The binding site on MlpB posed a problem of mixed chemistry. An antibody Fv had to satisfy polar loops, complement charges of both signs and cover a nonpolar patch on a strand, all in one pose. Everything said here about structures and binding came from computational prediction, not measurement.

Target sequence: MDTVWTLVCCRTGHTTQIGELVPSDEVCMVNDAYIDKKQFEVKFDGKTYYGCCEMCKERIPKDATVRMAIDPYSHKQVDKANAVIAVTGNNGEVSYFENKENYAKYVKKQ

Starting Fv: VH: QVQLVQSGAEVRKPGASVKVSCKASGDSFRYFGYSWVRQAPGQGLEWMGGINLYFGTINYAQAFQGRVTITANESTSTAYMELSSLRSEDTAIYYCARGLLTKWLIEYWGAGTLVTVSS VL: DIQMTQSPSTLSASIGDRVTITCRASEGIYFDLAWYQQKPGKAPKLLIYKAILLFSGAPSRFSGSGSGTDFTLTISSLQPDDFATYYCQQYNGDTATFGGGTKLEIK

Folding the sequences together gives this model.
């Protein structure tokens, strides 16, 4: 079976520029990846997170490691539910910023 | 809970090949990356390569380029590693591991498969 | 491939000690650094990812620091369960690379 072909189709062929802001509901927060389609919503502790699959939905409320990230500009911990999210790497890899100011400073330095 | 079930121990002669399998539990196989890591007796960990089916990525460590082949079958949720032209220094425990889709961070490890290469 | 230099290779310490283990990358890897613990006869397990974030289930006495090329794992007060071998791993590039390991032994 041609699983490589299936992966190409599911990625939609969208080319996202490094530094581009993305909506949180198109990001899998377990994989830290912009998927370019609506992700499953997970509400936990008054906050909203997003995941790509049923196992991701189950994991998010149970595992703080997938809810927290490091702001690459400030080097401080940030909650993914409150983050400004941008593509910062290949294959849709995203980073989480505490605010738009940190995002803007980070993108300028790159 | 994630479980990675590896195939049983193997014995091979120098010059042969070996193929180790790793069956992942659950229904989300294509949304994760799978790595192969080996550990020779008394030695450290050595990342060999990894695969993810969602983006179609396969990458190999430079030391194994040309000798290792990593594949996967989504319908059986199984990853494979084949190492060719075996030498005695390839005697090691070979771990299957699962991590992130976009990077080779490892979150969960299989129990390992002992491969012994002896003349 | 990015090279990881881990030191020391062996470390002797007593229960209650503060212990530090270091890793240096051959090029900048941002925060893409993990720490693993391995006990004899067992598979490794993840302790720290993104250089400083504690993985689920890891004891809070473990902490990570650093970014770029220089990284440190700290155990604030060594416990009997912590005598093991520790590995760093970079996961920034197209490939991953482990450090050589640090065996933590009881003094």
């Amino acid at each position: 079976m041609d699983t490589v072909w299936t992966l190409v189709c599911c990625r939609t062929g969208h080319t996202t520029q490094i530094g581009e802001l993305v909506p949180s509901d198109e990001v899998c927060m377990v994989n830290d990846a912009y998927i370019d389609k609506k992700q499953f919503e997970v509400k936990f502790d008054g906050k909203t997170y997003y995941g790509c699959c049923e196992m991701c939905k189950e994991r998010i409320p149970k595992d703080a490691t997938v809810r927290m990230a490091i702001d690459p500009y400030s080097h401080k911990q940030v909650d993914k539910a409150n983050a400004v999210i941008a593509v910062t790497g290949n294959n849709g890899e995203v980073s989480y910023f505490e605010n738009k100011e940190n995002y803007a400073k980070y993108v300028k330095k790159q | 809970q994630v479980q990675l079930v590896q195939s049983g121990a193997e014995v091979r002669k120098p010059g042969a090949s070996v193929k180790v399998s790793c069956k992942a539990s659950g229904d989300s196989f294509r949304y994760f990356g799978y790595s192969w890591v080996r550990q020779a007796p008394g030695q450290g960990l050595e990342w060999m390569g990894g695969i993810n089916l969602y983006f179609g990525t396969i990458n190999y460590a430079q030391a194994f380029q040309g000798r290792v082949t990593i594949t996967a079958n989504e319908s059986t949720s199984t990853a494979y590693m084949e190492l060719s032209s075996l030498r005695s220094e390839d005697t090691a425990i070979y771990y299957c591991a699962r991590g992130l889709l976009t990077k080779w961070l490892i979150e969960y490890w299989g129990a390992g498969t002992l491969v012994t290469v002896s003349s | 491939d990015i090279q990881m230099t881990q030191s020391p290779s062996t470390l002797s310490a007593s229960i209650g000690d503060r212990v530090t283990i270091t890793c240096r990358a051959s090029e900048g890897i941002y925060f893409d650094l993990a720490w693993y613990q391995q006990k004899p006869g067992k598979a490794p397990k993840l302790l720290i990812y993104k250089a400083i974030l504690l993985f689920s289930g890891a004891p809070s006495r473990f902490s990570g620091s650093g970014s770029g090329t220089d990284f440190t794992l700290t155990i604030s007060s060594l416990q009997p369960d912590d005598f093991a071998t520790y590995y760093c791993q970079q996961y920034n590039g197209d490939t991953a690379t482990f450090g050589g390991g640090t065996k933590l032994e009881i003094k």

Numbering is sequential along each chain, and binder residues are labelled VH or VL. Each variant was built on the template, the best design so far, and its mutations were discarded unless stated otherwise.

## Variant 1

The VH p.Tyr31Ser and p.Phe55Ile variant was compared with the starting template, and its predicted binding was worse. VH Tyr31 had rested against target Cys52 and made a backbone hydrogen bond to target Asn31, while VH Phe55 had covered target Asn91. Smaller side chains probably covered less surface, although the variant could not be placed reliably.

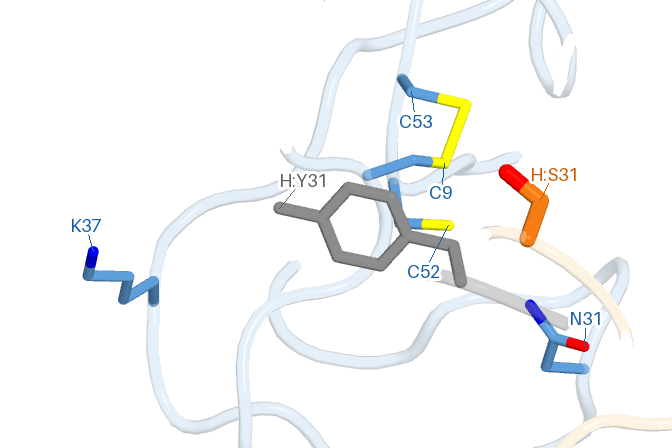
VH p.Tyr31Ser, with the old side chain in gray, the new one in orange, and target Asn31, Lys37 and Cys52 in blue. Here and below, any dashes link polar atoms that lie close in one sampled model; the text follows the consensus of the predictions, so the two can differ.

## Variant 2

Following VH p.Tyr31Arg, p.Gly56Arg, p.Thr102Asn and p.Lys103Glu, the Fv was expected to bind far less tightly. In CDR-H3, VH Thr102 had hydrogen-bonded to the backbone of target Asn31, and VH Lys103 had formed a salt bridge with target Glu93. The new pose was uncertain, but reversing that charge plausibly turned attraction into repulsion.

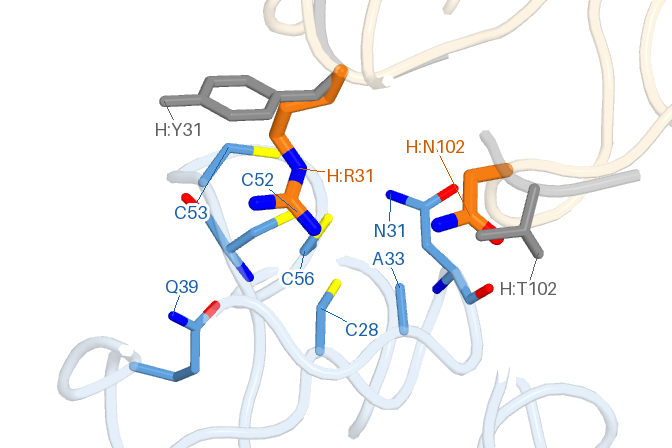
VH p.Tyr31Arg and p.Thr102Asn laid onto the template pose, near target Asn31, Ala33 and Cys52.

## Variant 3

The predicted affinity of the VH p.Leu100Glu and VL p.Phe31Asp variant decreased sharply. VH Leu100 had grazed target Val30 and Asn31, and VL Phe31 had lain against target Ile70 and His75. No dependable complex emerged, perhaps because carboxylates are costly to strip of water where nonpolar side chains had sat.

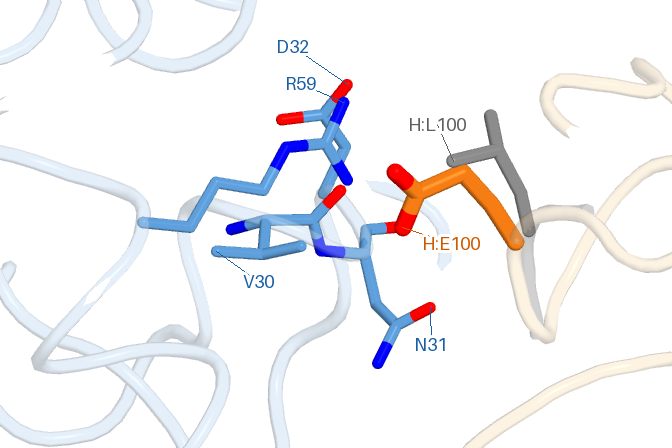
VH p.Leu100Glu laid onto the template pose, near target Val30, Asn31 and Asp32.

## Variant 4

The variant carrying VH p.Tyr31Thr, p.Leu53Arg, p.Phe55Tyr and p.Tyr108Trp was judged worse than the template in modelled binding. VH Leu53 had lacked a steady contact, and VH Tyr108 had only brushed target Arg59. That made the replacement of the better-packed VH Tyr31 and Phe55 the likelier cause, though the new contacts were unresolved.

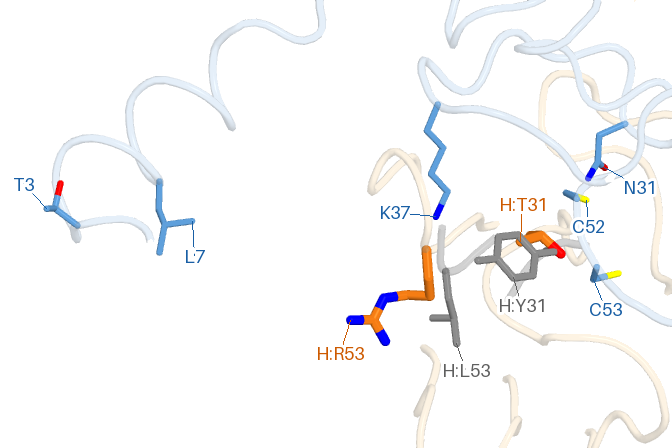
VH p.Tyr31Thr and p.Leu53Arg with target Leu7, Asn31 and Cys52.

## Variant 5

After VH p.Tyr54Glu, p.Gly56Leu and p.Glu107Asn with VL p.Asp32Gln, the Fv was predicted to bind much less tightly. The mutations removed the ring that had met target Cys10 and Ile35 (VH Tyr54) and the charge that had paired with target Arg59 (VH Glu107). Either could have mattered, and no trustworthy pose was available to separate them.

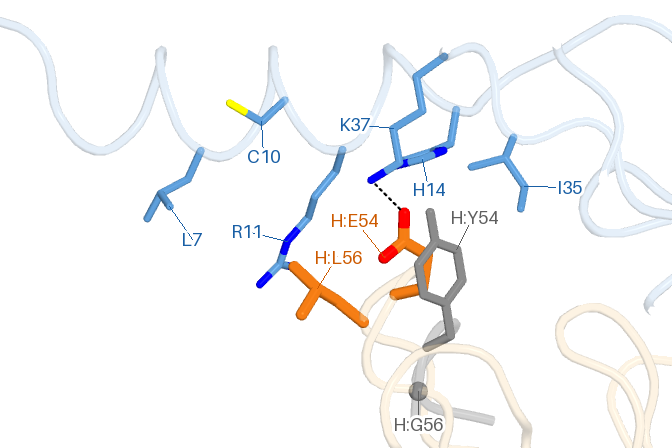
VH p.Tyr54Glu and p.Gly56Leu with target Cys10, Arg11 and Ile35.

## Variant 6

The VH p.Tyr31Leu and p.Glu107Gln variant's computed affinity decreased. Glutamine resembles glutamate in shape but, being neutral, could not preserve the salt bridge to target Arg59. Leucine may also have fitted target Cys52 less well than the flat tyrosine ring, although the geometry remained uncertain.

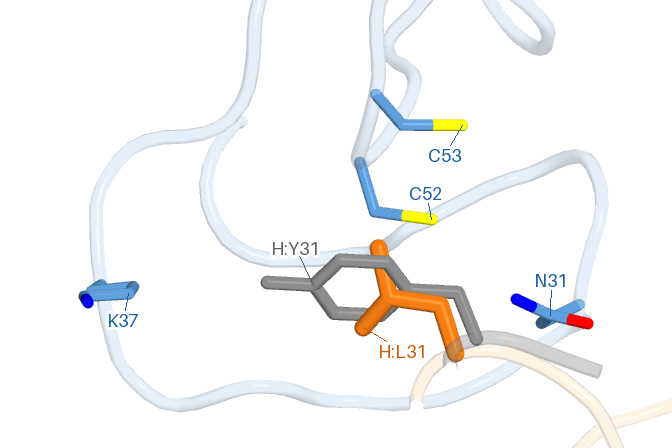
VH p.Tyr31Leu with target Asn31, Lys37 and Cys52.

## Variant 7

Set against the template, the variant with VH p.Phe55Asn, p.Glu107Ser and p.Tyr108Trp plus VL p.Phe31Ser had far worse predicted binding. It gave up the ring against target Asn91, the ring against target Ile70 and His75, and the salt bridge to target Arg59. These combined losses may explain why it found no settled position.

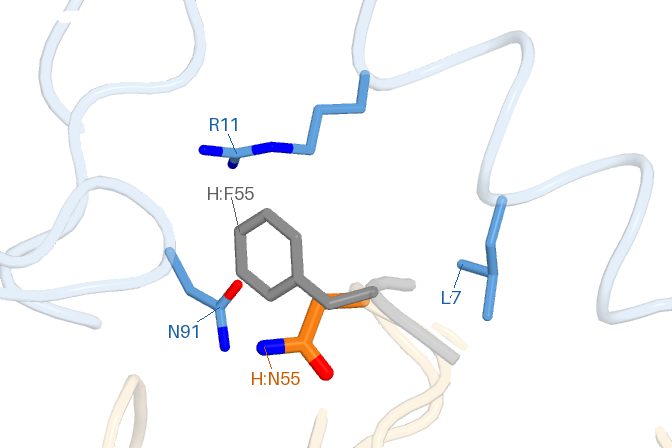
VH p.Phe55Asn laid onto the template pose, near target Leu7, Arg11 and Asn91.

## Variant 8

Following VH p.Tyr31Trp, p.Tyr54Ser and p.Phe55Met with VL p.Phe31Tyr, weaker binding was expected. All four original rings had contacted the target, and their replacements could not be located with confidence. Keeping VH 31 and VL 31 aromatic was not enough in this combination.

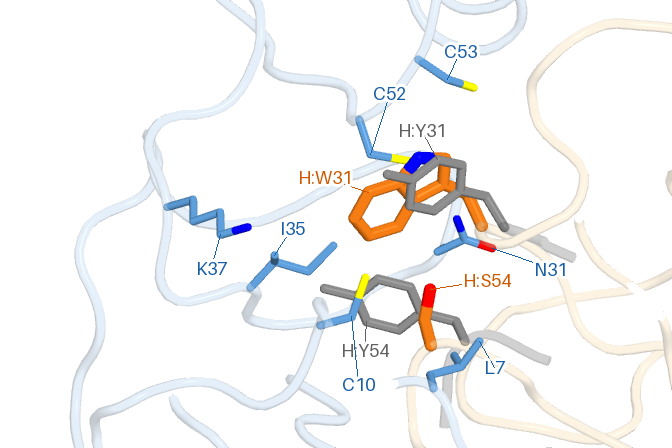
VH p.Tyr31Trp and p.Tyr54Ser with target Cys10, Asn31, Ile35 and Cys52.

## Variant 9

Modelled affinity fell for the VH p.Asp27Ile and p.Phe55His variant. VH Asp27 had only skimmed target Met55, whereas VH Phe55 had pressed against target Asn91. The smaller, more polar histidine may have been a poor substitute, but no reliable structure confirmed this.

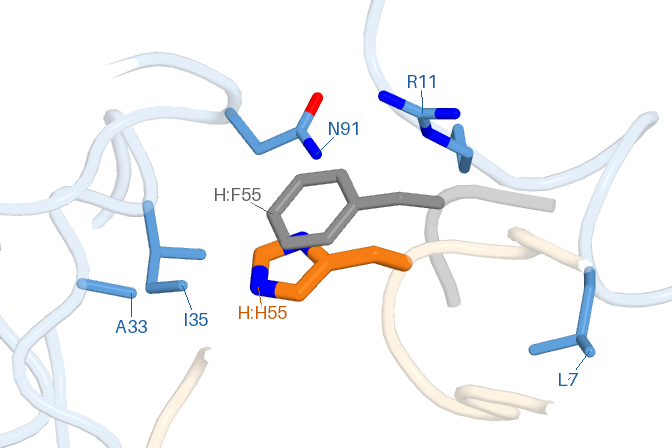
VH p.Phe55His with target Ala33, Ile35 and Asn91.

## Variant 10

The VH p.Ser28Leu, p.Tyr54Ile, p.Leu101Tyr and p.Thr102Lys variant was judged far worse in predicted binding. VH Ser28 had sat against target Cys53, and VH Leu101 and Thr102 had both hydrogen-bonded to target Asn31. Bulkier residues may have crowded these close contacts, though their arrangement was undetermined.

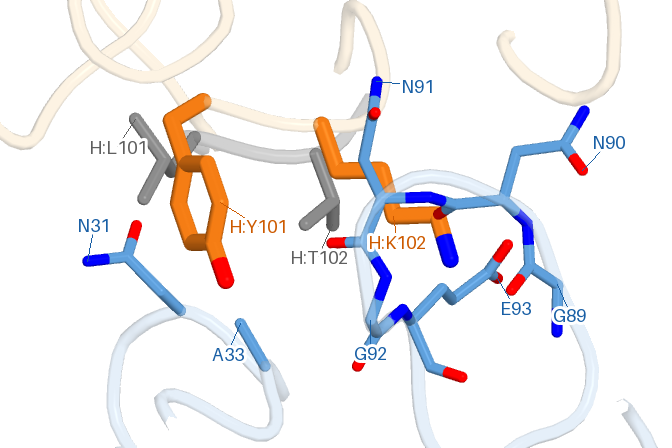
VH p.Thr102Lys and p.Leu101Tyr laid onto the template pose, near target Asn31, Ala33 and Glu93.

## Variant 11

With VH p.Phe32Tyr, p.Thr57Arg and p.Leu100Lys plus VL p.Leu53Phe, the Fv was expected to bind less tightly. The three VH residues had made glancing contacts, and VL Leu53 had leaned on target Ile70. Two new positive charges near the interface may have been hard to accommodate, but the pose was ambiguous and no single mutation could be blamed.

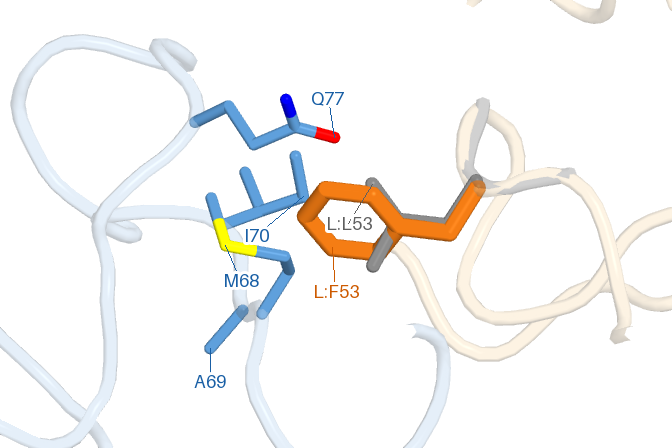
VL p.Leu53Phe laid onto the template pose, near target Met68, Ala69, Ile70 and Gln77.

## Variant 12

The VH p.Tyr54Met and p.Gly56Gln variant's predicted affinity increased, and it became the template. VH Met54 touched target Cys10 and Ile35 more lightly than tyrosine had, and VH Gln56, like the glycine before it, made no lasting contact. These CDR-H2 contacts did not explain the gain.

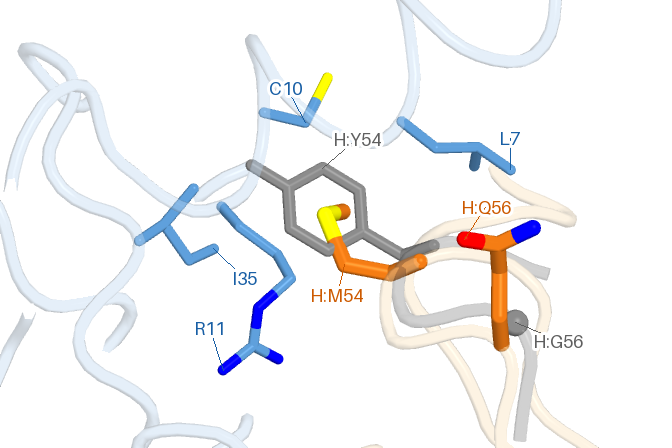
VH p.Tyr54Met and p.Gly56Gln with target Cys10, Arg11 and Ile35.

## Variant 13

The VH p.Met54Val and p.Leu101Glu variant was compared with the new template, and its computed binding was far worse. VH Met54 had made little contact, but VH Leu101 had both covered and hydrogen-bonded to target Asn31. No convincing pose was found; an acid at VH 101 may have been partly buried or repelled by neighbouring target Asp32.

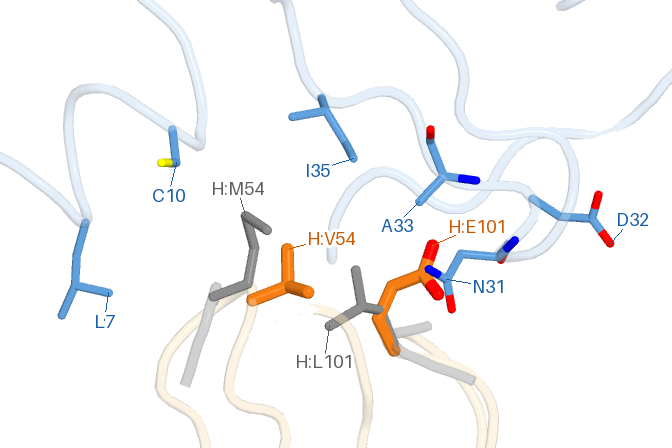
VH p.Leu101Glu and p.Met54Val laid onto the template pose, near target Asn31, Asp32 and Ile35.

## Variant 14

Following VH p.Asp27Ser and p.Leu101Ile with VL p.Leu53Phe and p.Ser56Tyr, the Fv was predicted to bind far more tightly, and all four mutations entered the template.

In the preceding template, VL Leu53 had merely grazed target Gln77. VL Phe53 spread across target Thr65, Met68, Ala69, Ile70 and Gln77, a partly nonpolar surface suited to a broad ring, and adjacent VL Leu54 gained a backbone hydrogen bond to target Thr65. VL Tyr56 lay against target Lys62 and Asp63, where serine had scarcely reached the latter. VH Ile101 kept the contacts with target Asn31 and added target Ala33, while VH Ser27 removed an acid that had brushed target Glu54. CDR-L2 changed most, but this variant alone could not assign the credit.

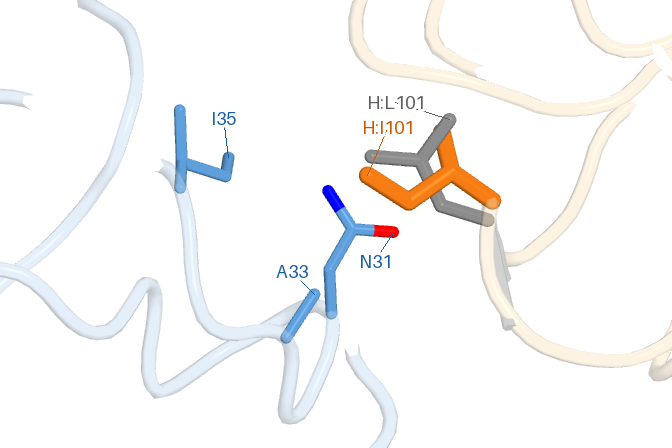
VH p.Leu101Ile with target Asn31, Ala33 and Ile35.

## Variant 15

The modelled affinity of the VH p.Ser28Gly and VL p.Phe55Thr variant decreased. Lacking a side chain, VH Gly28 kept only a trace of the contact with target Cys53, and VL Thr55 lost a faint contact with target Arg59. VL Tyr49 gained packing against target Thr65, but the VL Leu54 hydrogen bond to that residue disappeared, suggesting that CDR-L2 had shifted.

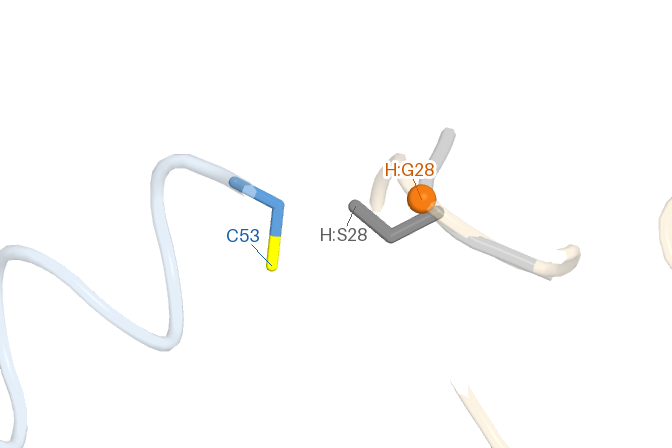
VH p.Ser28Gly with target Cys53.

## Variant 16

The VH p.Ile101Leu and VL p.Tyr56Ser variant was judged about equivalent in predicted binding, so the template stayed. VH Leu101 held target Asn31 but lost target Ala33, and VL Ser56 traded the ring's packing for a hydrogen bond to target Asp63. Since these two reversions together cost little, the gain in variant 14 probably came from VL Phe53, VH Ser27 or both.

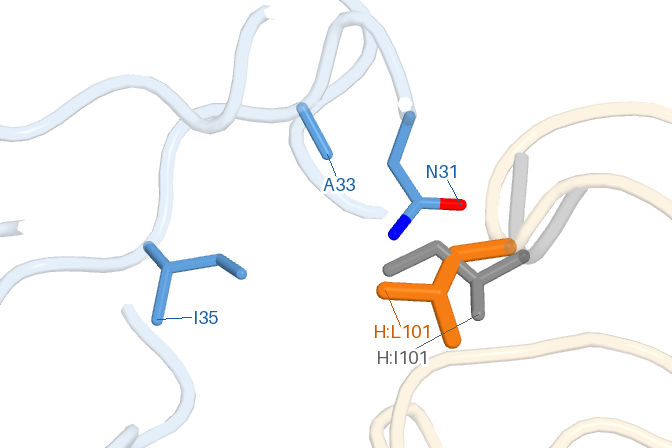
VH p.Ile101Leu with target Asn31, Ala33 and Ile35.

## Variant 17

After VH p.Ile101Leu and VL p.Tyr56Trp, the Fv was expected to bind about as tightly as the template, which was retained. VH Leu101 again kept the backbone hydrogen bond to target Asn31, and VL Trp56 covered target Lys62 and Asp63 as tyrosine had. VL 56 therefore appeared tolerant of very different sizes.

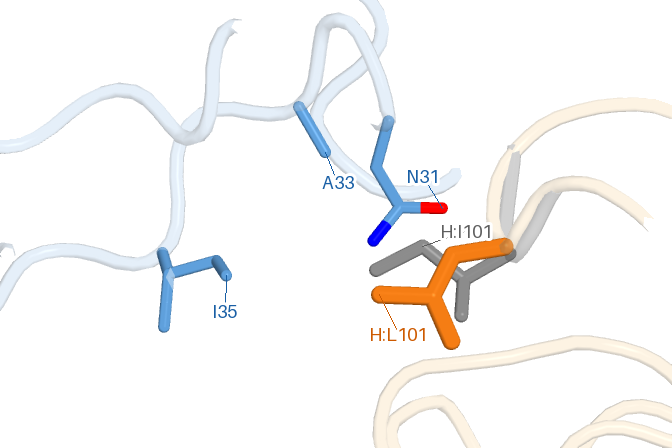
VH p.Ile101Leu beside target Asn31, Ala33 and Ile35.

## Variant 18

The VH p.Tyr31Lys and VL p.Phe53Leu variant's predicted affinity dropped steeply. VH Lys31 kept the contacts with target Asn31 and Cys52 and added a hydrogen bond to the latter's backbone, but lost tyrosine's packing against target Ile35 and its hydrogen bond to target Lys37. VL Leu53 only skimmed target Met68 and Gln77.

The VL Leu54 hydrogen bond to target Thr65 also vanished, as did a VL Tyr30 contact with target Pro72. New packing by VH Leu100 against target Asn31 and VL Tyr49 against target Thr65 apparently did not compensate. Either missing ring could have driven the decline.

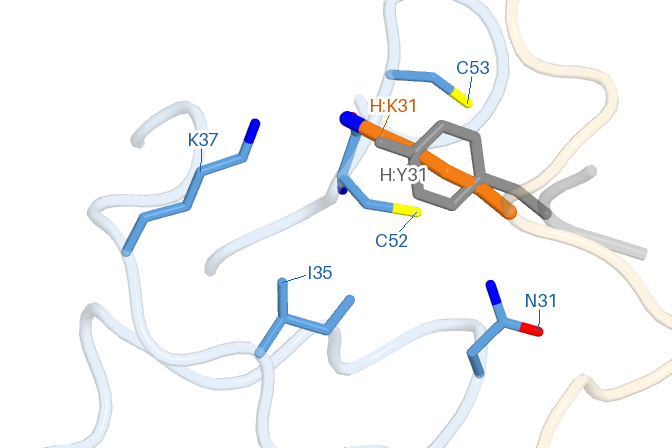
VH p.Tyr31Lys with target Asn31, Ile35, Lys37 and Cys52.

## The final design and what the predictions favored

Variant 14 was the best design, with a confidently modelled interface and far better predicted binding than the start. It carried VH p.Asp27Ser, p.Tyr54Met, p.Gly56Gln and p.Leu101Ile, with VL p.Leu53Phe and p.Ser56Tyr.

Final Fv: VH: QVQLVQSGAEVRKPGASVKVSCKASGSSFRYFGYSWVRQAPGQGLEWMGGINLMFQTINYAQAFQGRVTITANESTSTAYMELSSLRSEDTAIYYCARGLITKWLIEYWGAGTLVTVSS VL: DIQMTQSPSTLSASIGDRVTITCRASEGIYFDLAWYQQKPGKAPKLLIYKAIFLFYGAPSRFSGSGSGTDFTLTISSLQPDDFATYYCQQYNGDTATFGGGTKLEIK

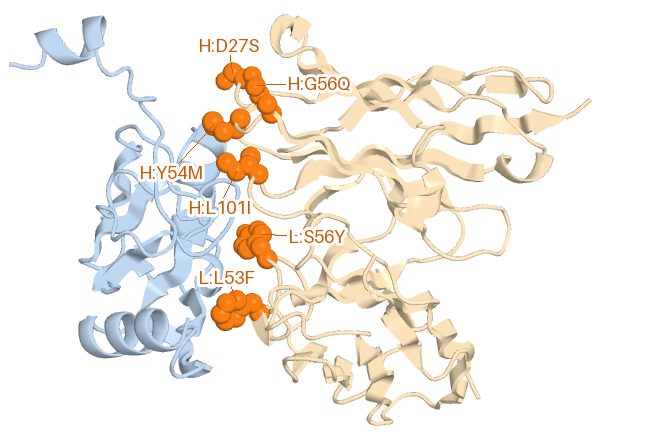
The final complex, with the target in pale blue, the Fv in pale orange and side chains that differ from the start as orange spheres.

Every variant combined mutations, so preferences at single positions remained inferences. The predictions favored aromatic cover on both chains: phenylalanines at VL 31 and VL 53 around target Ile70, tyrosine at VH 31 by target Ile35, Lys37 and Cys52, and phenylalanine at VH 55 against target Asn91. In CDR-H3 they favored leucine or isoleucine at VH 101 and threonine at VH 102 to hold target Asn31, with VH Lys103 and Glu107 opposite target Glu93 and Arg59, respectively. Serine suited VH 28 beside target Cys53, VH 54 needed no ring, and VL 56 accepted serine, tyrosine or tryptophan.

The predictions disfavored variants that put charges at VH 100, VH 101 or VL 31, broke either salt bridge, or replaced VH Tyr31 or Phe55, even with another aromatic residue.